# Mutating an antibody Fv against TFB5

The target is general transcription and DNA repair factor IIH subunit TFB5, from Mortierellaceae.

Target sequence: MVKAVKGVVIKCDTSVKEIILGLNQHGNFILEDLDETHVFVDASCVEQLRVDIDQILNENTYNVEEANK

Starting Fv, numbered sequentially along each chain: VH: QVQLQQSGPRLVRPSQTLSLTCAISGDSLSNAKASWSWIRQSPSRGLEWLGRTLYILKFRNDYAVSVKSRITVNPDTSRNQFTLQLNSVTPEDTALYYCARTGSPGSGRGLKFDYWGQGTLVTVSS VL: QSALTQPASVSGSPGQSITISCTGTSSNVGFKDTVSWYQQHPDKAPKVLLYEVSKRPSGVSSRFSGSKSGNTASLTISGLQAEDQADYHCSSLTSNRRWVFGGGTKLTVL

Here is the predicted structure of the unmutated complex.
Amino acid sequence: MVKAVKGVVIKCDTSVKEIILGLNQHGNFILEDLDETHVFVDASCVEQLRVDIDQILNENTYNVEEANK
Amino acid sequence: QVQLQQSGPRLVRPSQTLSLTCAISGDSLSNAKASWSWIRQSPSRGLEWLGRTLYILKFRNDYAVSVKSRITVNPDTSRNQFTLQLNSVTPEDTALYYCARTGSPGSGRGLKFDYWGQGTLVTVSS
Amino acid sequence: QSALTQPASVSGSPGQSITISCTGTSSNVGFKDTVSWYQQHPDKAPKVLLYEVSKRPSGVSSRFSGSKSGNTASLTISGLQAEDQADYHCSSLTSNRRWVFGGGTKLTVL
């Protein structure tokens, strides 16, 4: 029996790709690591993944702004 | 060989903070292919995952919704240990508390709680 | 209430096979292959039997096997032995990176 899995290809730069790989160490949502800038992920995880990525990126941005004050 | 050694007080008064420590040997708290959890067990609720600390560029936390307003898990890399703080405890927080390690997919360790501390029975009463 | 539903108790005779179910939702048991199973004897910490639905760590008897269909995972113990009398717990990693456990099943070997 063949089971279909719905997935989404994410195109991203290499720094975002590293974040995605790190998150997957604790989440198991990657279906296939395609290349340096593309990863195929479970469709049900895309919204949570976006939230997690944005949070990590904003932490770096906020830390720089706080230090400049 | 990984070992998890727990310590902390066994009696806590209501409204106080429950604090427990888990010391790690045979692995690093900052191992990006592992995460470090607190789990508790009571006769009425069984096993209940409370939260974890994990490393993705820096230490981060995932908390169970039921306790997220009261819980903090703190990593301490200098001592290779992590702590549970649970604020504003009530008698319903009386339980046997465990720390545990979780592996990651594709690491050879897998998605399982593979090492557990010895357990600490914490009683919340006046 | 537990996030995952297990029967409170099951029983079997030596040599028989028994199955313990673990039912959740599409966001936990039905989300990828994240289910793991733990055996717990009295006064002991849980010990992993199976992970990622059907994988067995080294040192765990091949009498323990696992499967999943939809939102229900199953642990099967074949060739039941007296030492199998214990509590059994299922766990799943959810789609938002949180772990949940079942309520536990007490297995009695008659």

All structures and binding outcomes here are computed, not measured.

1. The starting design, as the current lead, receives VL p.Lys32Leu and p.Leu93Lys. The CDR-L1 lysine lies against target Asn28 and Asp42, and the CDR-L3 leucine against target Gly27. In simulations, the variant is predicted to bind less favorably than the current lead and is dropped. It cannot be placed reliably on the target. Exchanging charged and nonpolar side chains may mismatch either site.

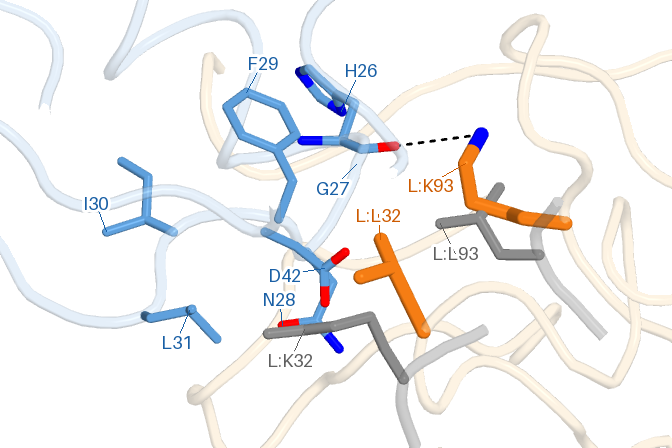
VL p.Lys32Leu and p.Leu93Lys near target Gly27, Asn28 and Asp42, with old side chains gray, new ones orange and target residues blue. The close-ups each come from a single predicted structure, whose polar contacts are dashed; the discussion ignores those that don't recur across predictions.

2. VH p.Lys33Thr and p.Pro105His replace a CDR-H1 lysine that grazes target Gln25 and a CDR-H3 proline resting on target Gln25 and Asn28. In a word, the prediction is neutral, and neither is kept. The threonine stays peripheral, while the histidine hydrogen-bonds to Asn28 and, backbone to backbone, to Gln25. These bonds may only repay the cost of displacing water.

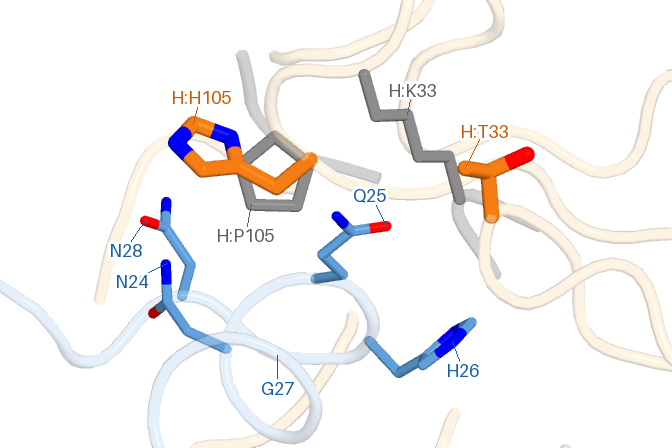
VH p.Lys33Thr and p.Pro105His beside target Asn24 through Asn28.

3. VH p.Ala32Pro alters a CDR-H1 residue whose backbone hydrogen-bonds to target His26. Per the model, binding moves neither up nor down, so the current lead stands. Proline keeps the bond, probably because it does not depend on the side chain.

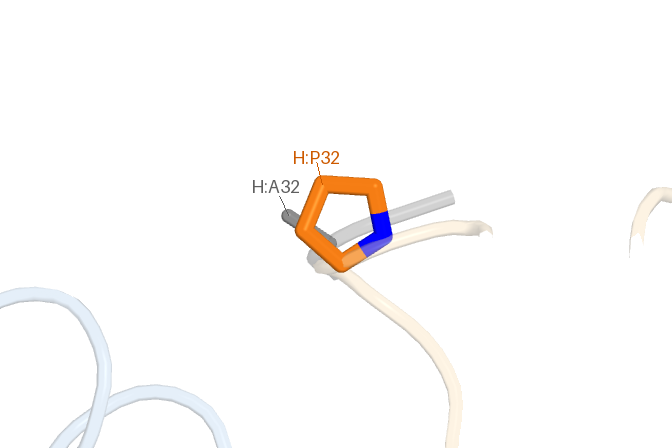
VH p.Ala32Pro, with no target residue close enough to draw.

4. VH p.Leu54Arg replaces a CDR-H2 leucine packed against target His26. Following this mutation, the complex is predicted to be less stable, and leucine stays. No dependable binding geometry emerges, but a long, charged side chain plausibly suits the histidine ring poorly.

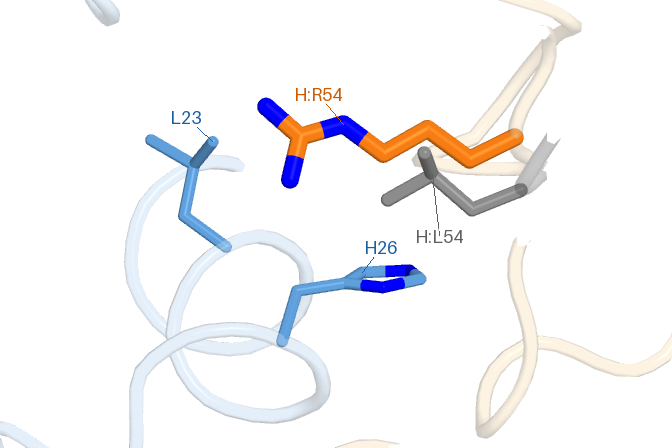
VH p.Leu54Arg with target Leu23 and His26.

5. VH p.Leu54Pro changes the same leucine on target His26. The binder is expected to lose affinity relative to the current lead, and the mutation is discarded. Its contacts are uncertain. Proline may reach the ring less well or distort the loop.

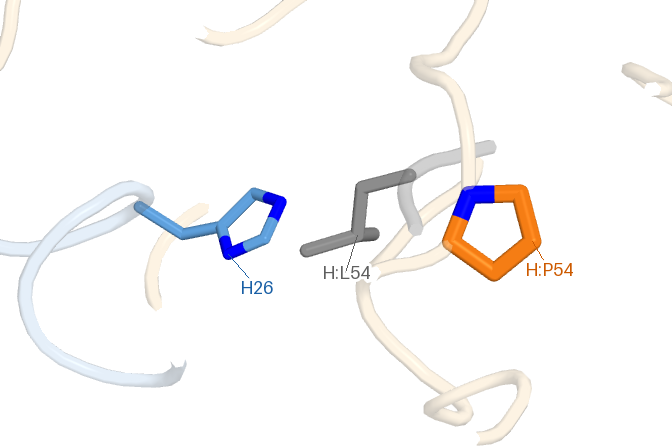
VH p.Leu54Pro with target His26.

6. VH p.Arg52Gln replaces the CDR-H2 arginine that hydrogen-bonds to the backbone of target His26. The variant is predicted to bind less favorably, so arginine remains. No trustworthy placement is found, though glutamine may be too short to make that bond.

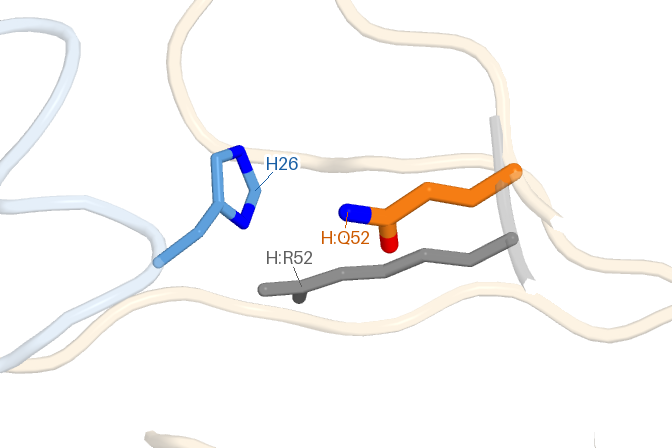
VH p.Arg52Gln with target His26.

7. VH p.Leu54Ile and VL p.Asn96Ile change the leucine on target His26 and a CDR-L3 asparagine on target Gln48. The computed verdict is neutral, and neither is adopted. VH Ile54 still covers His26, suggesting that another hydrophobic side chain can serve there. VL Ile96 only brushes Gln48, a loss perhaps offset by gains such as a hydrogen bond from VL Lys32 to the target Ile30 backbone.

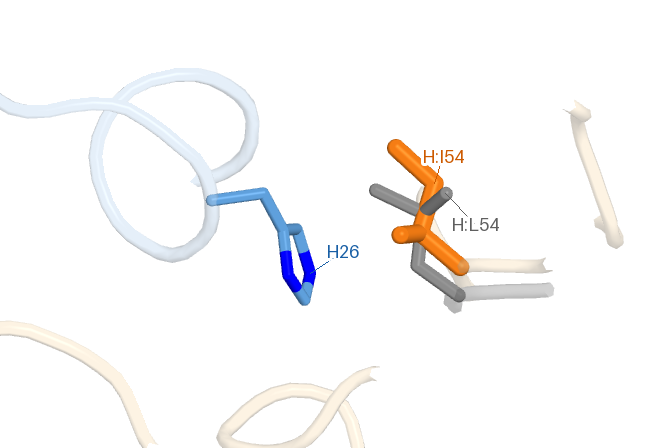
VH p.Leu54Ile with target His26.

8. VH p.Leu54Arg, at the contact with target His26, is paired with VL p.Phe31Tyr, at a CDR-L1 ring lying on target Cys45. Modelled binding moves downward, and both are rejected. The arrangement of the complex is unresolved. Given trial 4, arginine could account for the decline, leaving the tyrosine's effect unknown.

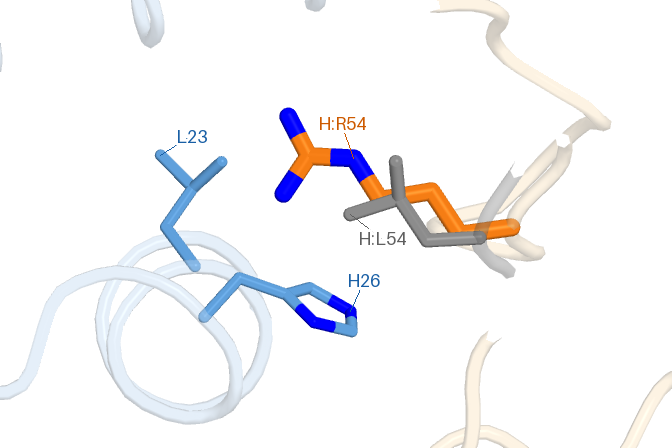
VH p.Leu54Arg beside target Leu23 and His26.

9. VH p.Gly103Pro and p.Ser104Gly alter CDR-H3, where the glycine skims target Gln25 and the serine packs against it and hydrogen-bonds to it. The predicted complex is about equally stable, so the current lead is unchanged. Neither new residue holds a lasting contact, and VH Lys58 loses its salt bridge to target Glu59. A new bridge from VL Lys32 to target Asp42 may compensate.

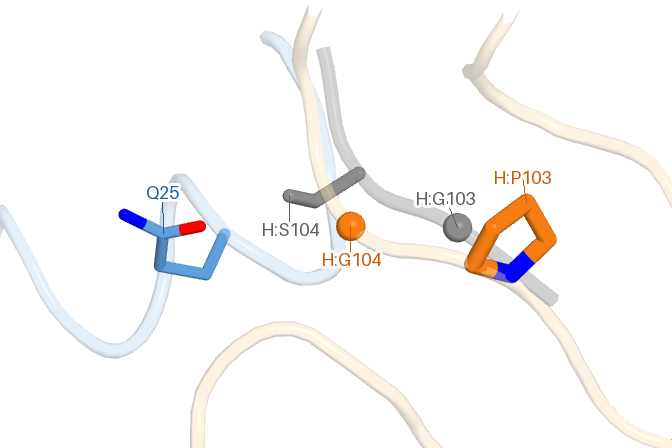
VH p.Gly103Pro and p.Ser104Gly with target Gln25.

10. VL p.Phe31Leu replaces the ring on target Cys45. Predicted affinity is on a par with the current lead, which keeps phenylalanine. The leucine only grazes target Asn28 and Leu31, and VH Leu111 comes away from Asn28. An aromatic ring therefore seems dispensable here.

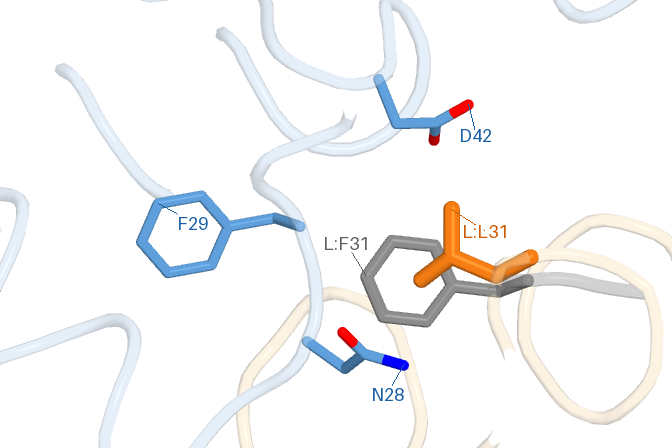
VL p.Phe31Leu near target Asn28, Phe29 and Asp42, with the old binder overlaid on the new pose.

11. VL p.Asn96Asp puts a negative charge on the residue meeting target Gln48. In simulations, the variant is predicted to bind about as favorably as the current lead and is not retained. Aspartate scarcely reaches Gln48, VH Arg52 and Lys58 lose their polar links to the target, and VL Lys32 gains contact with target Cys45. These changes do not explain the even result.

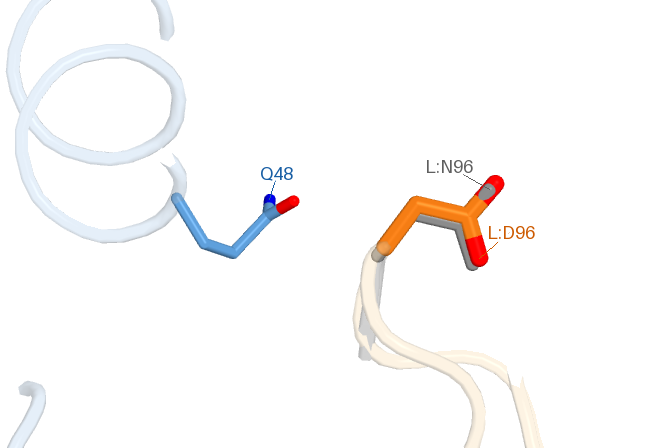
VL p.Asn96Asp near target Gln48, with the old binder overlaid on the new pose.

12. VH p.Leu54Phe and p.Pro105Gly replace the leucine on target His26 and the proline on target Gln25 and Asn28. In a word, the prediction is better, and both enter the current lead. Phenylalanine packs against His26, while glycine keeps only a faint touch on Gln25. An aromatic face may suit the histidine, or glycine may relax CDR-H3; this trial cannot separate the two.

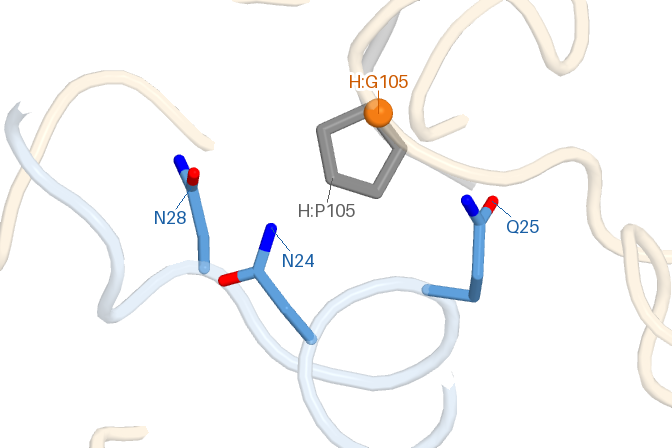
VH p.Pro105Gly with target Asn24, Gln25 and Asn28.

13. VH p.Lys58Gly removes the CDR-H2 side chain that forms a salt bridge with target Glu59. Per the model, binding moves upward, and the mutation is carried forward. Glycine makes no persistent contact, but the binder shifts: VH Leu57 meets target Ile56, VL Phe31 moves from target Cys45 to Asn28, and VL Arg97 reaches target Phe29. The new fit apparently outweighs losing the bridge and hydrogen bonds to target Gln25 and Asn28.

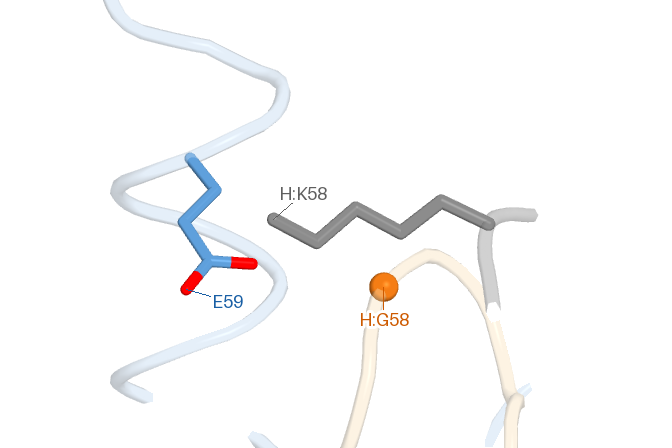
VH p.Lys58Gly with target Glu59.

14. VL p.Thr34Asn changes a CDR-L1 threonine that hardly reaches target Asn28. Following this mutation, the modelled complex is more stable, and the variant becomes the current lead. The new asparagine packs against Asn28 and hydrogen-bonds to it, probably because its amide extends farther than threonine's hydroxyl. VL Lys32 also bonds to Asn28 as VL Phe31 withdraws, and VH Leu111 gains contact with target His26.

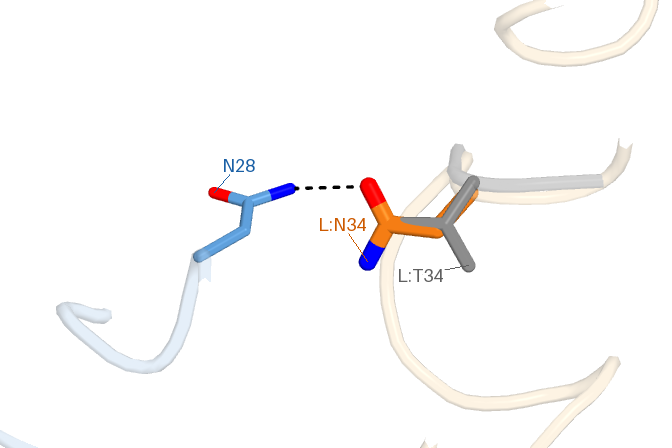
VL p.Thr34Asn with target Asn28.

15. VH p.Lys33Gly and p.Ala34Asn alter CDR-H1 residues at the fringe of target His26. Expected affinity roughly matches the current lead, so neither is kept. Both new residues remain marginal, which likely explains the result, although VH Leu111 slips off His26.

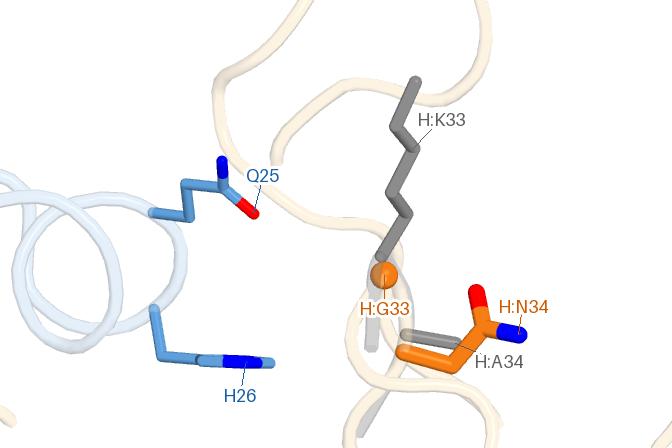
VH p.Lys33Gly and p.Ala34Asn with target Gln25 and His26.

16. VH p.Arg52Tyr and p.Ser104His replace the arginine that lies against target His26 and bonds to its backbone, and the serine resting on target Gln25. In simulations, the variant is predicted to bind far less favorably and is discarded. The binder shifts, and tyrosine only brushes His26. The new histidine bonds to the Gln25 backbone, while VH Gly105 loses its own bond there. Trial 6 makes the loss of arginine the likelier cause, though histidine may contribute.

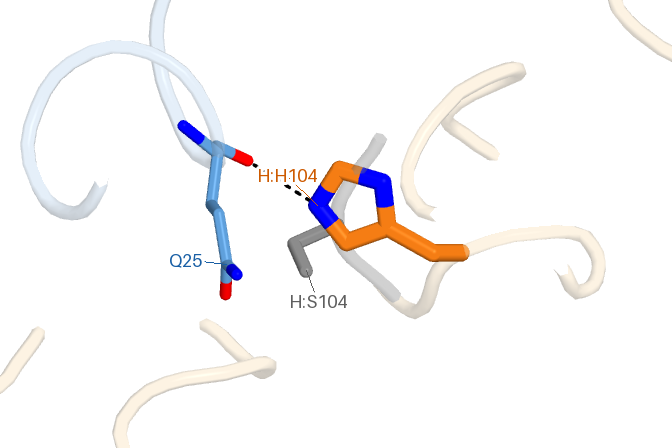
VH p.Ser104His near target Gln25, with the old binder overlaid on the new pose.

17. VH p.Ala32Pro and p.Ser104Gly change the alanine whose backbone bonds to target His26 and the serine on target Gln25. The computed verdict is better, and both are kept. Proline preserves the bond, while glycine largely releases Gln25. VL Lys32 gains a bond to the target Asn28 backbone and VL Arg97 settles against His26, although VH Phe54, Gly105 and Leu111 give up contacts. Both mutations appear in earlier neutral trials, so the benefit may depend on their pairing or on the intervening changes.

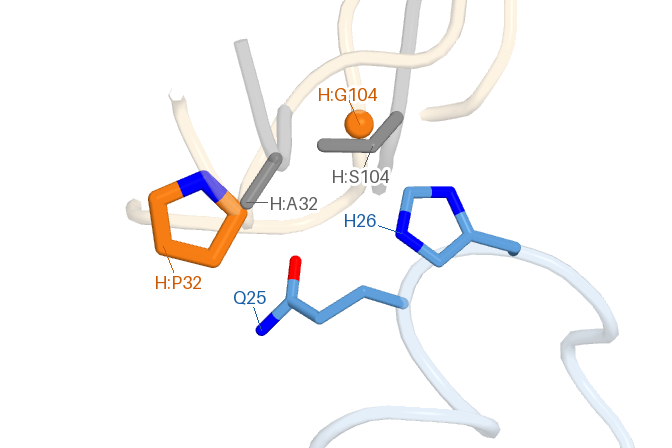
VH p.Ala32Pro and p.Ser104Gly with target Gln25 and His26.

The best design is that of trial 17, carrying VH p.Ala32Pro, p.Leu54Phe, p.Lys58Gly, p.Ser104Gly and p.Pro105Gly with VL p.Thr34Asn. It is predicted to bind far better than the starting Fv, with moderate confidence in the modelled interface.

Final sequence: VH: QVQLQQSGPRLVRPSQTLSLTCAISGDSLSNPKASWSWIRQSPSRGLEWLGRTFYILGFRNDYAVSVKSRITVNPDTSRNQFTLQLNSVTPEDTALYYCARTGGGGSGRGLKFDYWGQGTLVTVSS VL: QSALTQPASVSGSPGQSITISCTGTSSNVGFKDNVSWYQQHPDKAPKVLLYEVSKRPSGVSSRFSGSKSGNTASLTISGLQAEDQADYHCSSLTSNRRWVFGGGTKLTVL

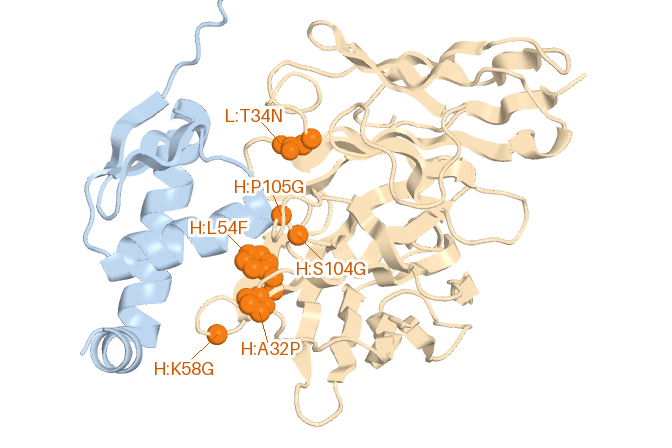
The final complex, with the target pale blue, the binder pale orange and side chains that differ from the start as orange spheres.

Against this target, the predictions favor a binder that surrounds target His26 and Asn28. At His26, they favor arginine at VH 52 to reach the backbone, a hydrophobic or aromatic side chain at VH 54, and a backbone hydrogen bond from VH 32. At Asn28, they favor polar partners, asparagine at VL 34 and lysine at VL 32, alongside VH Leu111.

The supporting contacts are not tested individually. VH Ile56 covers target Gly22 and His26, VH Leu57 covers target Ile19 and Ile56, and VL Leu93 rests on target Gly27. VH Arg60 and VL Arg97 form salt bridges with target Glu59 and Asp52, respectively.

The predictions also favor glycine over the salt-bridging lysine at VH 58 and, in the combinations tried, glycines at VH 104 and 105; hydrogen bonds to target Gln25 appear expendable. They disfavor glutamine or, probably, tyrosine at VH 52, arginine or proline at VH 54, and swapping the lysine and leucine at VL 32 and 93.